Biochemist: Which surface of the target does this nanobody cover? The target is a SiaC family regulatory phosphoprotein from Reichenbachiella sp., and both chains are numbered sequentially, with no antibody scheme.

Target: MKINSDTNLYYLNPTGSTPSIRIDSKLGVLEISGVSAPDDPLSFYGHLYTLLSKFEEEELQVIDVKIALKKIIDSQSYLFILIKRLISFSKAGKQINISWYYEKNAEEILLTGKDISQQYNYPFQFKEVFKINYELLKAG

Starting nanobody: QVQLVESGGGLVRTGGSLRLSCAASGSSLSDLIIKWYRQAPGLQREWIATIANPEYKVYASSVEGRFTGSRENEETVYLYLNNLEPEDTAVYYCEVFNLRTMEDYWGQGTQVTVSS

Modelled complex:
């Protein structure tokens, strides 16, 4: 379900195959949580990429990005592209804080985060958690 | 290779309308994200719209409700500028990003001038 009550706020409910998304462009927040196995990853991530443009409009100093995916199926390259876009905002002087959450023993998820961080030579905060569910980041 | 041609700029009075176009070739619509920027003299370039496909469009607050993006075919995107004001005077640029290839292309710009 899409909720669009303000021009700076976006929330997408998770499904069994798509993560929840929360964007607050005025506060500089992006949260992605759940399962990334969309049937059409180009469409899903293209939409998300489009929404990131709202960060360009704001005179933000900091963008806090939290990525908590328990599964990534056939969509890893789109995560690379999304994070490259987010990091590019640092060229405009913004601080981009990327927190990558992973469950204990989810080695593939941890390695994906490390691969992205290494590819772009950009530090992430890696946060091991007991369990990822789509409400983890909301409870804050 | 994606090649971009912007057109449709010109001189218009306050309250008037223009239609800008950005023609992109060499890629399918599903792969293209088209972004519109503008730059007024002495100012930094400002993002104004992003259009991925007919369903996914996002606008800057400064133009929302006045500007509308539309994709007419696989290679052309339009930006309808309505209720123009002098502060909308700028060179308007389109940028095309291909999600599959990560290639990024810019047009050379089209001038919009709004007189009082």
């Amino acid at each position: 379900m899409k909720i669009n009550s303000d021009t700076n706020l976006y929330y997408l409910n998770p499904t069994g195959s798509t993560p929840s998304i929360r964007i607050d462009s005025k506060l500089g927040v992006l949260e992605i949580s759940g399962v990334s196995a969309p049937d059409d990853p180009l469409s899903f991530y293209g939409h998300l990429y489009t929404l990131l443009s709202k960060f360009e409009e704001e005179e933000l100093q900091v963008i806090d990005v939290k990525i908590a995916l328990k599964k990534i199926i056939d969509s890893q390259s789109y995560l690379f592209i999304l994070i490259k876009r987010l990091i590019s905002f640092s060229k405009a002087g913004k601080q981009i804080n990327i927190s990558w959450y992973y469950e204990k023993n989810a080695e593939e998820i941890l390695l994906t985060g490390k691969d992205i961080s290494q590819q772009y030579n950009y530090p992430f905060q890696f946060k091991e958690v007991f369990k990822i569910n789509y409400e983890l980041l909301k409870a804050g | 290779q994606v090649q971009l041609v912007e057109s449709g700029g010109g001189l218009v009075r306050t309250g008037g309308s223009l239609r800008l176009s950005c023609a992109a070739s060499g890629s399918s619509l599903s792969d293209l994200i088209i972004k519109w920027y503008r730059q007024a003299p002495g100012l930094q370039r400002e993002w104004i719209a992003t259009i991925a496909n007919p369903e996914y469009k996002v606008y800057a607050s400064s133009v929302e409700g006045r500007f509308t993006g539309s994709r007419e075919n696989e290679e052309t995107v339009y930006l309808y500028l309505n209720n123009l004001e002098p502060e909308d005077t700028a060179v308007y640029y389109c940028e095309v990003f291909n999600l599959r290839t990560m290639e990024d292309y810019w047009g050379q710009g089209t001038q919009v001038t709004v007189s009082s």

Structural biologist: Mostly a helical face, spanning target L42 to E56 and including I81 and K84, plus E57 in a loop. The binder meets it with its three CDRs and framework residues Y37, W47 and S61. All structures and binding outcomes here are computed predictions, not measurements.

Biochemist: With L99R in CDR3, would the binder hold the target more firmly?

Structural biologist: No, the prediction is far weaker binding. Leucine lies against target L42 and Y49, whereas the arginine variant finds no reliable placement. A charge is probably hard to accommodate on that hydrophobic patch. The starting design remains the running best.

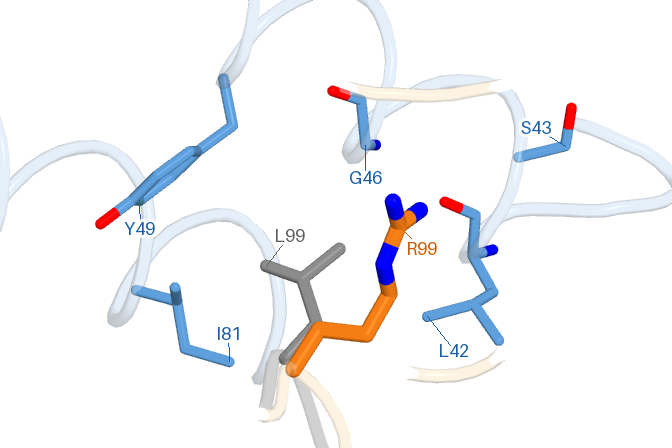
L99R, laid onto the earlier pose near target L42, Y49 and I81, with the old side chain gray, the new one orange and target residues blue. Dashes in these pictures mark polar contacts in a single prediction; the description keeps to bonds found in a majority of the models.

Biochemist: Is L99M likely to make the binder stickier?

Structural biologist: Yes, it is predicted to be much stickier. Methionine keeps target L42 and Y49 and also reaches Y45, G46 and I81. Its long, flexible, unbranched side chain seems to fit the patch more fully. This becomes the running best.

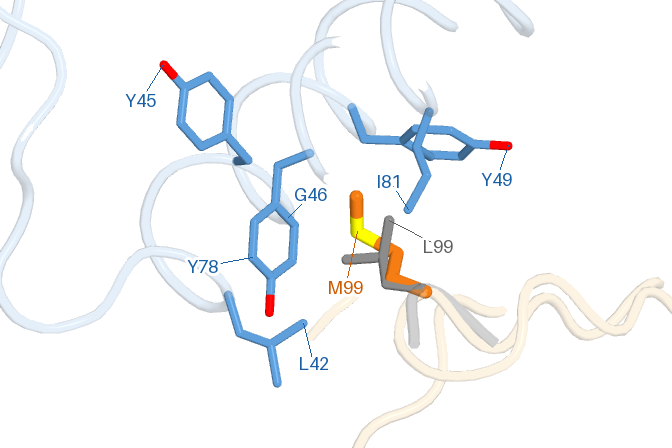
L99M among target L42, Y45, G46, Y49, Y78 and I81.

Biochemist: What happens to binding with Y56A in CDR2 and M99I?

Structural biologist: Predicted binding gets much weaker. Alanine still touches target H47, as tyrosine does. Isoleucine keeps target L42 and I81 and adds Y78, but loses Y45, G46 and Y49. Its shorter, branched shape may fit poorly, though either replacement could be responsible. Neither is kept.

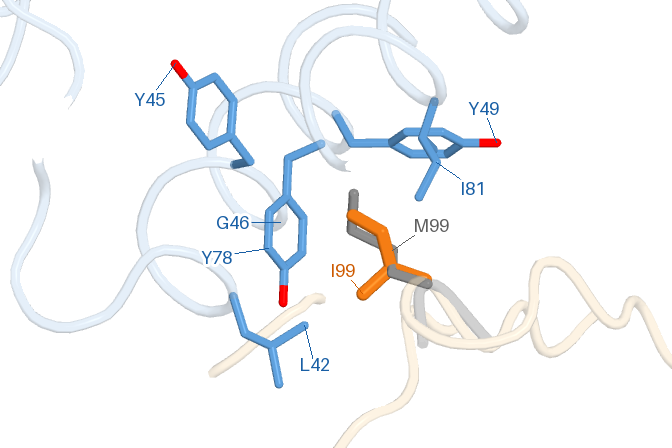
M99I near target L42, Y45, G46, Y49, Y78 and I81.

Biochemist: Are A52E and Y56I, both in CDR2, likely to be harmful?

Structural biologist: No, the pair is predicted to be beneficial. Alanine only grazes target G46 and T50, while glutamate rests against target H47 and T50 and hydrogen-bonds to both, including the H47 backbone. Isoleucine keeps H47 and adds target I3. Binder K35 also gains a hydrogen bond to target Y49. The polar bonds plausibly help, but the credit can't be divided. Both enter the running best.

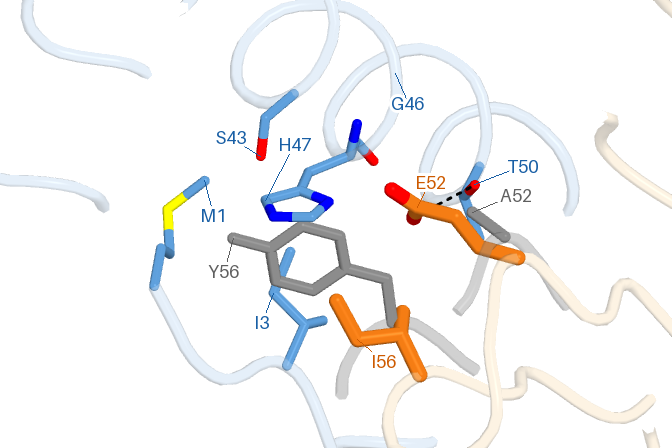
A52E and Y56I near target I3, G46, H47 and T50.

Biochemist: Do I33G, I56S and Y59F together hurt or help?

Structural biologist: They are predicted to hurt badly. Glycine loses the contacts that I33, in CDR1, makes with target G46 and Y49. Serine hydrogen-bonds to target H47 but gives up the nonpolar contact with it and I3. Phenylalanine preserves the backbone hydrogen bond to target K54. Stripping away hydrophobic surface is the likely cost, and the running best stands.

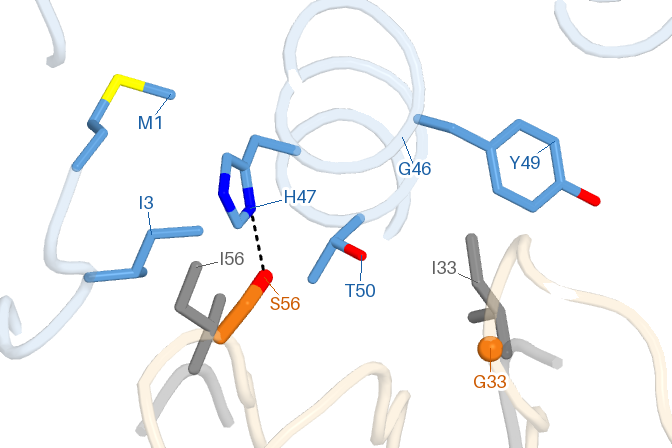
I33G and I56S near target I3, G46, H47 and Y49.

Biochemist: Is the variant with L32Y, I34V and M102E better, worse or a tie?

Structural biologist: Better, by prediction. CDR1 positions 32 and 34 have no lasting target contact before or after. In CDR3, glutamate keeps methionine's contact with target I81 and adds a salt bridge to K84. That is the visible gain, but the other two could act indirectly by shaping their loop. All three join the running best.

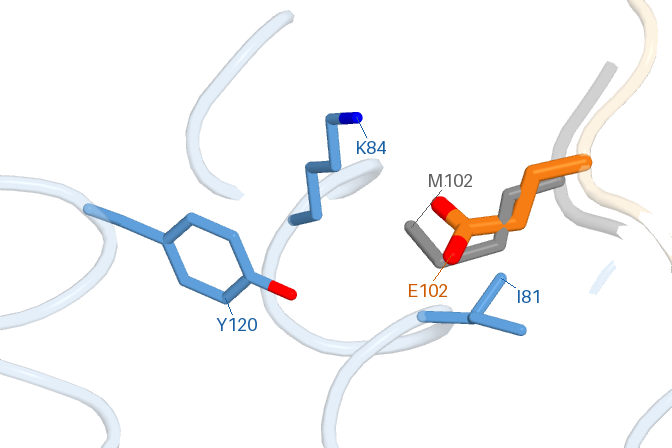
M102E beside target I81, K84 and Y120.

Biochemist: Would K35L in CDR1 with E52V give a firmer hold?

Structural biologist: No, a far looser one is predicted. Lysine sits near the like charge of target R85, but it also hydrogen-bonds to Y49, and leucine makes no lasting contact. Valine touches target G46 in place of glutamate's bonds to H47 and T50. Binder Y37 and W47 also lose target E56. These polar anchors may help seat the whole binder, and both stay.

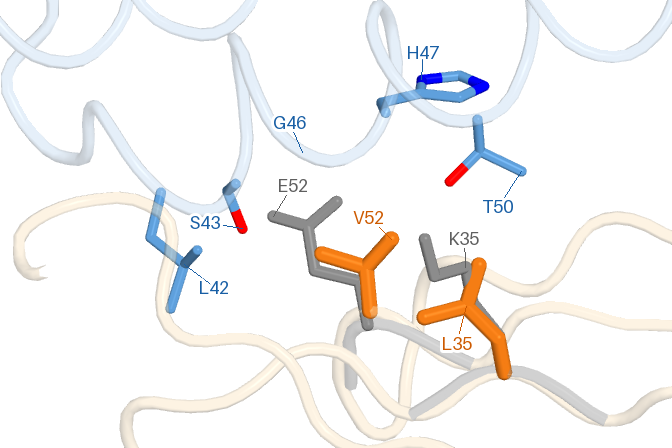
K35L and E52V near target G46, H47 and T50, with the old binder laid onto the new pose.

Biochemist: Is F97E in CDR3 likely to make it stickier?

Structural biologist: No, it is predicted to be less sticky. Phenylalanine lies against target Y49 and I81, while glutamate offers only a hydrogen bond to Y49. Binder I33 and K35 lose Y49 too, with K35 pairing with target E56 instead. The ring seems to support a cluster that one polar bond can't replace, so F97 stays.

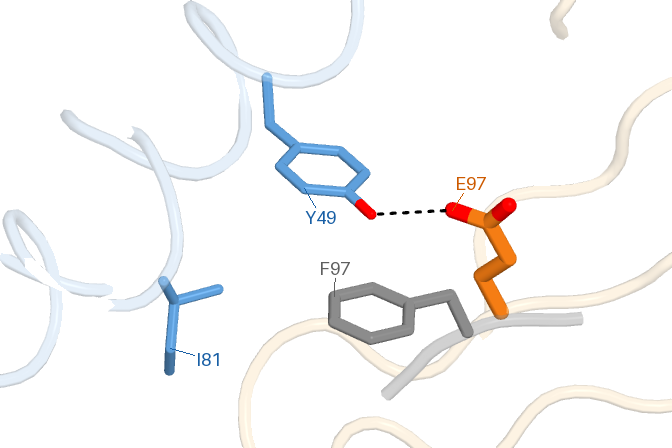
F97E beside target Y49 and I81.

Biochemist: What happens with I33V and Y59F?

Structural biologist: Modelled binding weakens. Valine, a carbon shorter, loses target Y49 and merely brushes target T50. Binder M99 loses target L42 and G46 while gaining L82. Position 59 keeps its backbone bond to target K54, so I suspect the valine, though it isn't tested alone. Neither is kept.

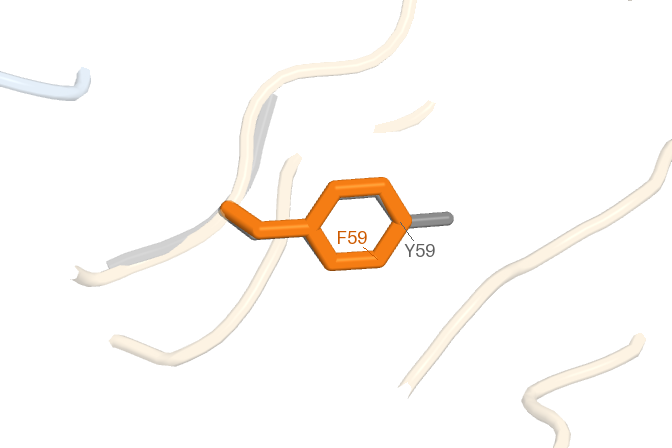
Y59F, with no target residue close enough to be drawn.

Biochemist: Is T50S in the binder's CDR2 likely to be harmful?

Structural biologist: No, it is predicted to be neutral. Serine retains the hydrogen bond to target S53 but loses contact with the target's own T50, which binder I56 now touches. The hydroxyl appears to matter more than the methyl. The running best keeps threonine.

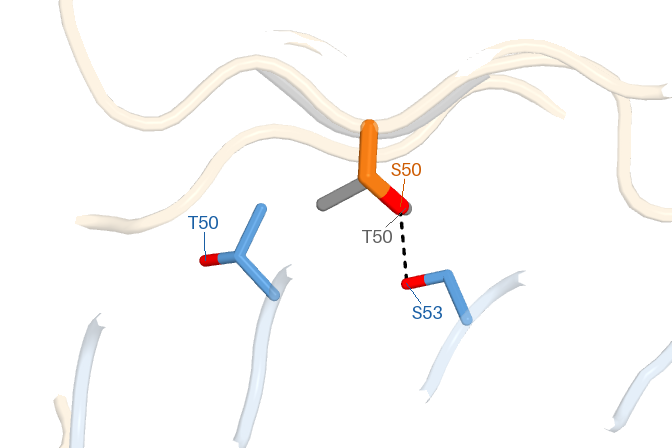
Binder T50S beside target T50 and S53.

Biochemist: Do F97I and M99Y hurt or help?

Structural biologist: They hurt, according to the prediction. Tyrosine covers methionine's patch except for target Y78, and adds hydrogen bonds to the backbone of L42 and G46. Isoleucine, however, loses target I81 and scarcely reaches Y49, which binder I33 and K35 also lose. Removing the ring at 97 may outweigh anything tyrosine offers. The pair is dropped.

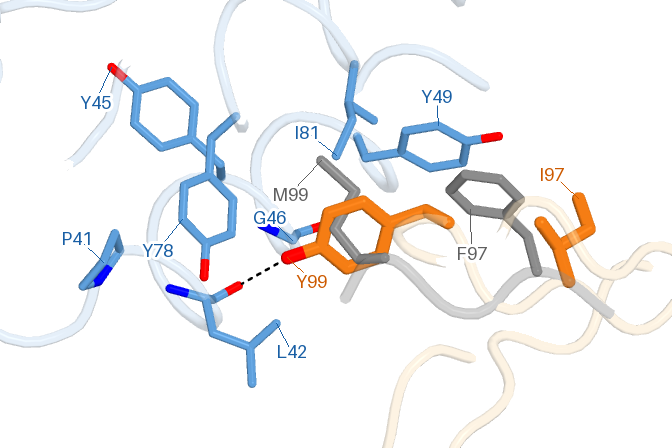
F97I and M99Y among target L42, Y45, G46, Y49 and I81.

Biochemist: How would you rate I56H with E102M: better, worse or a tie?

Structural biologist: A predicted tie. Histidine touches target I3 and H47 just as isoleucine does. Methionine keeps target I81 but loses the K84 salt bridge. So that bridge may be dispensable, unless histidine compensates for it. The running best is unchanged.

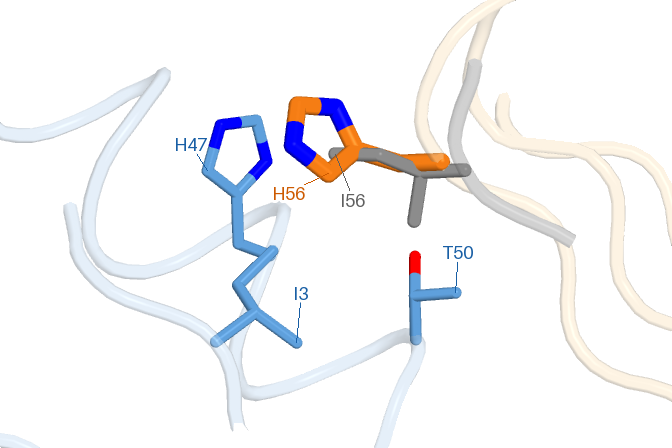
I56H near target I3, H47 and T50.

Biochemist: Would the binder grip more firmly with I33Y and I56R?

Structural biologist: No, less firmly in the prediction. Tyrosine keeps target Y49 and adds G46. Arginine hydrogen-bonds to target H47 but loses I3. Elsewhere, binder K35 trades its Y49 hydrogen bond for a salt bridge to target E56, and binder V58 and M99 lose target K54 and Y78, respectively. The larger side chains may unsettle their neighbours. Neither is carried forward.

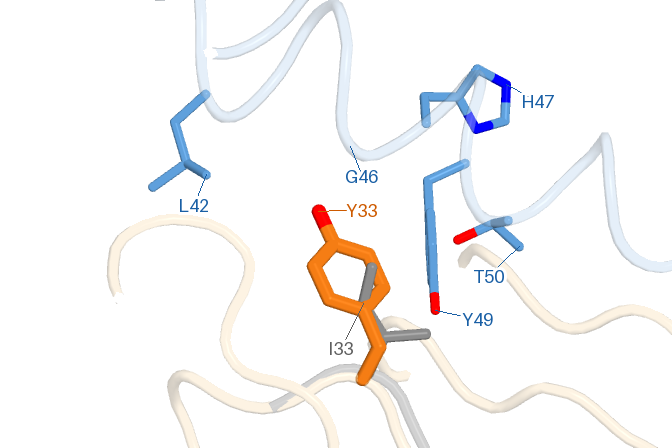
I33Y near target G46, H47, Y49 and T50.

Biochemist: Is K57T in CDR2 likely to add stickiness?

Structural biologist: No, predicted binding is essentially unchanged. Neither lysine nor threonine has a lasting target contact, which probably explains the tolerance. The running best keeps lysine.

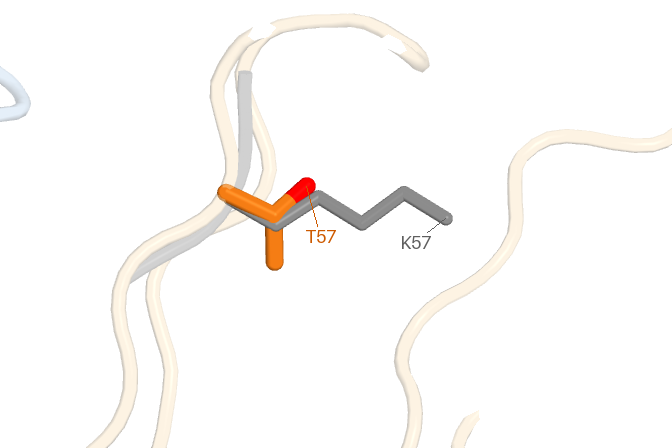
K57T, with no target residue near enough to be shown.

Biochemist: What do I33V and M99V do to binding?

Structural biologist: They are predicted to weaken it. Valine at 33 still touches target Y49 here. Valine at 99 keeps target L42, G46 and Y49 but loses Y45, Y78 and I81, and binder F97 loses I81 too. The shorter side chains probably leave the patch underfilled, and the running best stands.

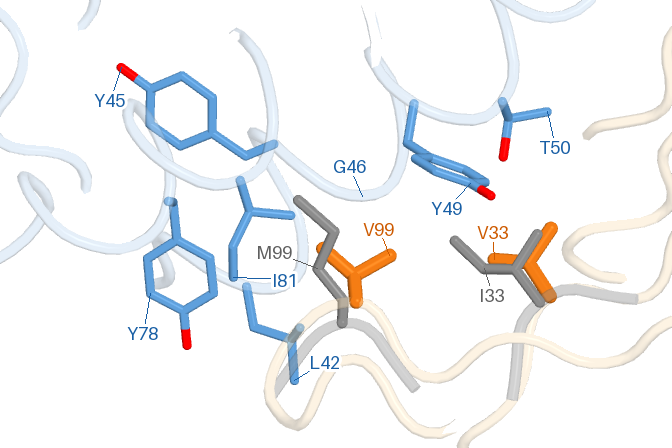
I33V and M99V near target L42, Y45, Y49, Y78 and I81.

Biochemist: Is K35W likely to be harmful?

Structural biologist: Yes, it is predicted to be very harmful. Tryptophan lies against target Y49 and R85 and removes the like-charge pairing, but the Y49 hydrogen bond goes. So do binder E52's hydrogen bond to target H47 and binder E102's bridge to target K84. The bulky ring may disturb the fit across the interface. Lysine stays.

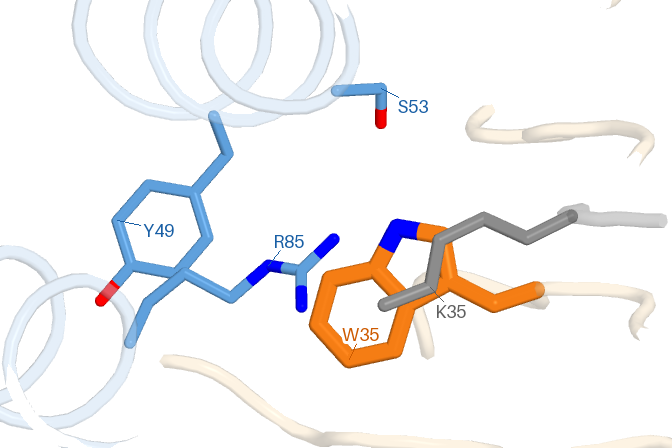
K35W beside target Y49, S53 and R85.

Biochemist: Do I33L and F97M hurt or help?

Structural biologist: The prediction is that they hurt greatly. Both still touch target Y49, but position 97 loses target I81, and binder K35 switches from target Y49 to E56. Shape around Y49 may matter as much as hydrophobicity, though the contacts don't fully explain so large a drop. Neither is kept.

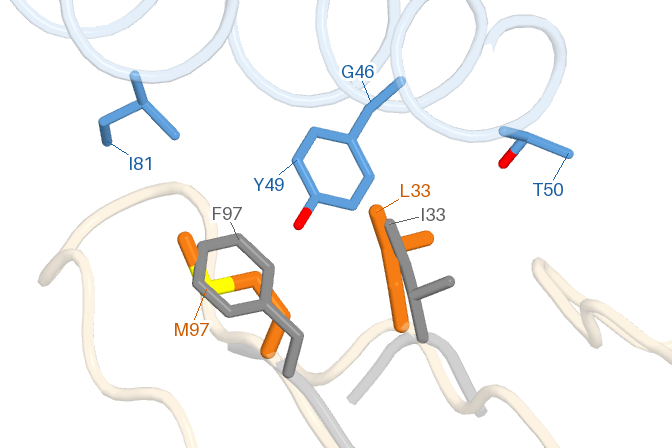
I33L and F97M near target G46, Y49, T50 and I81.

Biochemist: And T50I, I56L and R100K: better, worse or a tie?

Structural biologist: Far worse by prediction, with the binder in a different pose. Position 50 leaves target T50 and S53 for S77, and position 56 leaves target I3 and H47 for K84 and Y120. In CDR3, R100 only skims target L42 and Y78, whereas lysine meets Y49 near the like charge of R85. Losing the hydroxyl at 50 may contribute, but no single cause is isolated. The variant is dropped.

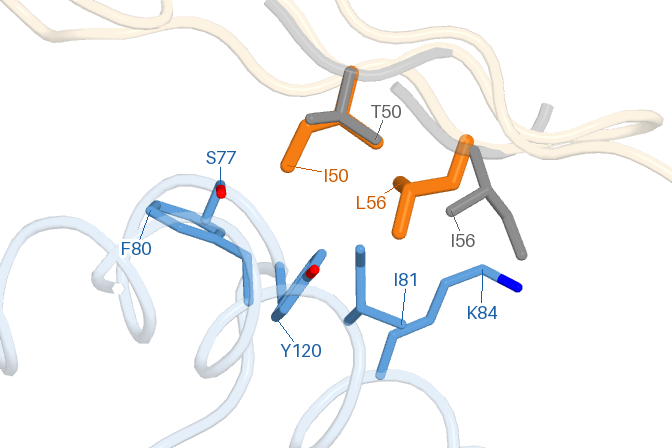
T50I and I56L near target S77, K84 and Y120, with the old binder laid onto the new pose.

Biochemist: Which design comes out best overall?

Structural biologist: The one carrying L32Y, I34V, A52E, Y56I, L99M and M102E. It is predicted to bind far better than the start, with a confidently modelled interface.

Final nanobody: QVQLVESGGGLVRTGGSLRLSCAASGSSLSDYIVKWYRQAPGLQREWIATIENPEIKVYASSVEGRFTGSRENEETVYLYLNNLEPEDTAVYYCEVFNMRTEEDYWGQGTQVTVSS

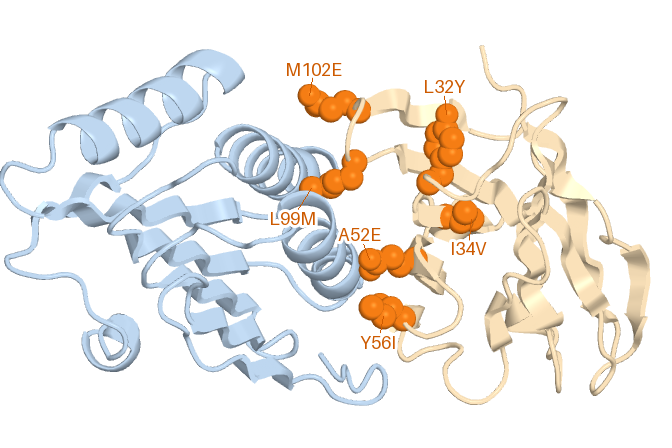
The final complex, with the target pale blue, the binder pale orange and side chains that differ from the start as orange spheres.

Biochemist: So what does this target want from a binder?

Structural biologist: The predictions favor a close hydrophobic fit around target L42, Y49 and I81, with methionine at binder position 99, phenylalanine at 97 and isoleucine at 33. Beside that, they favor polar partners: binder K35 for target Y49, binder E52 for target H47 and T50, and a small hydroxyl side chain at 50 for target S53. Isoleucine, or perhaps histidine, at 56 covers target I3 and H47. Glutamate at 102 pairs with target K84 but may be optional, and 57 tolerates threonine. Binder Y37, W47, V58, S61 and the backbone of 59 hold the stretch from target S53 to E57, though their importance isn't tested separately.

The clearest things to avoid are arginine at 99, glutamate at 97 and tryptophan at 35. Variants with short, branched residues at 99, or any replacement at 33, also have weaker predicted binding, though always alongside other changes. An added contact is generally not favored when it costs the existing fit around target Y49.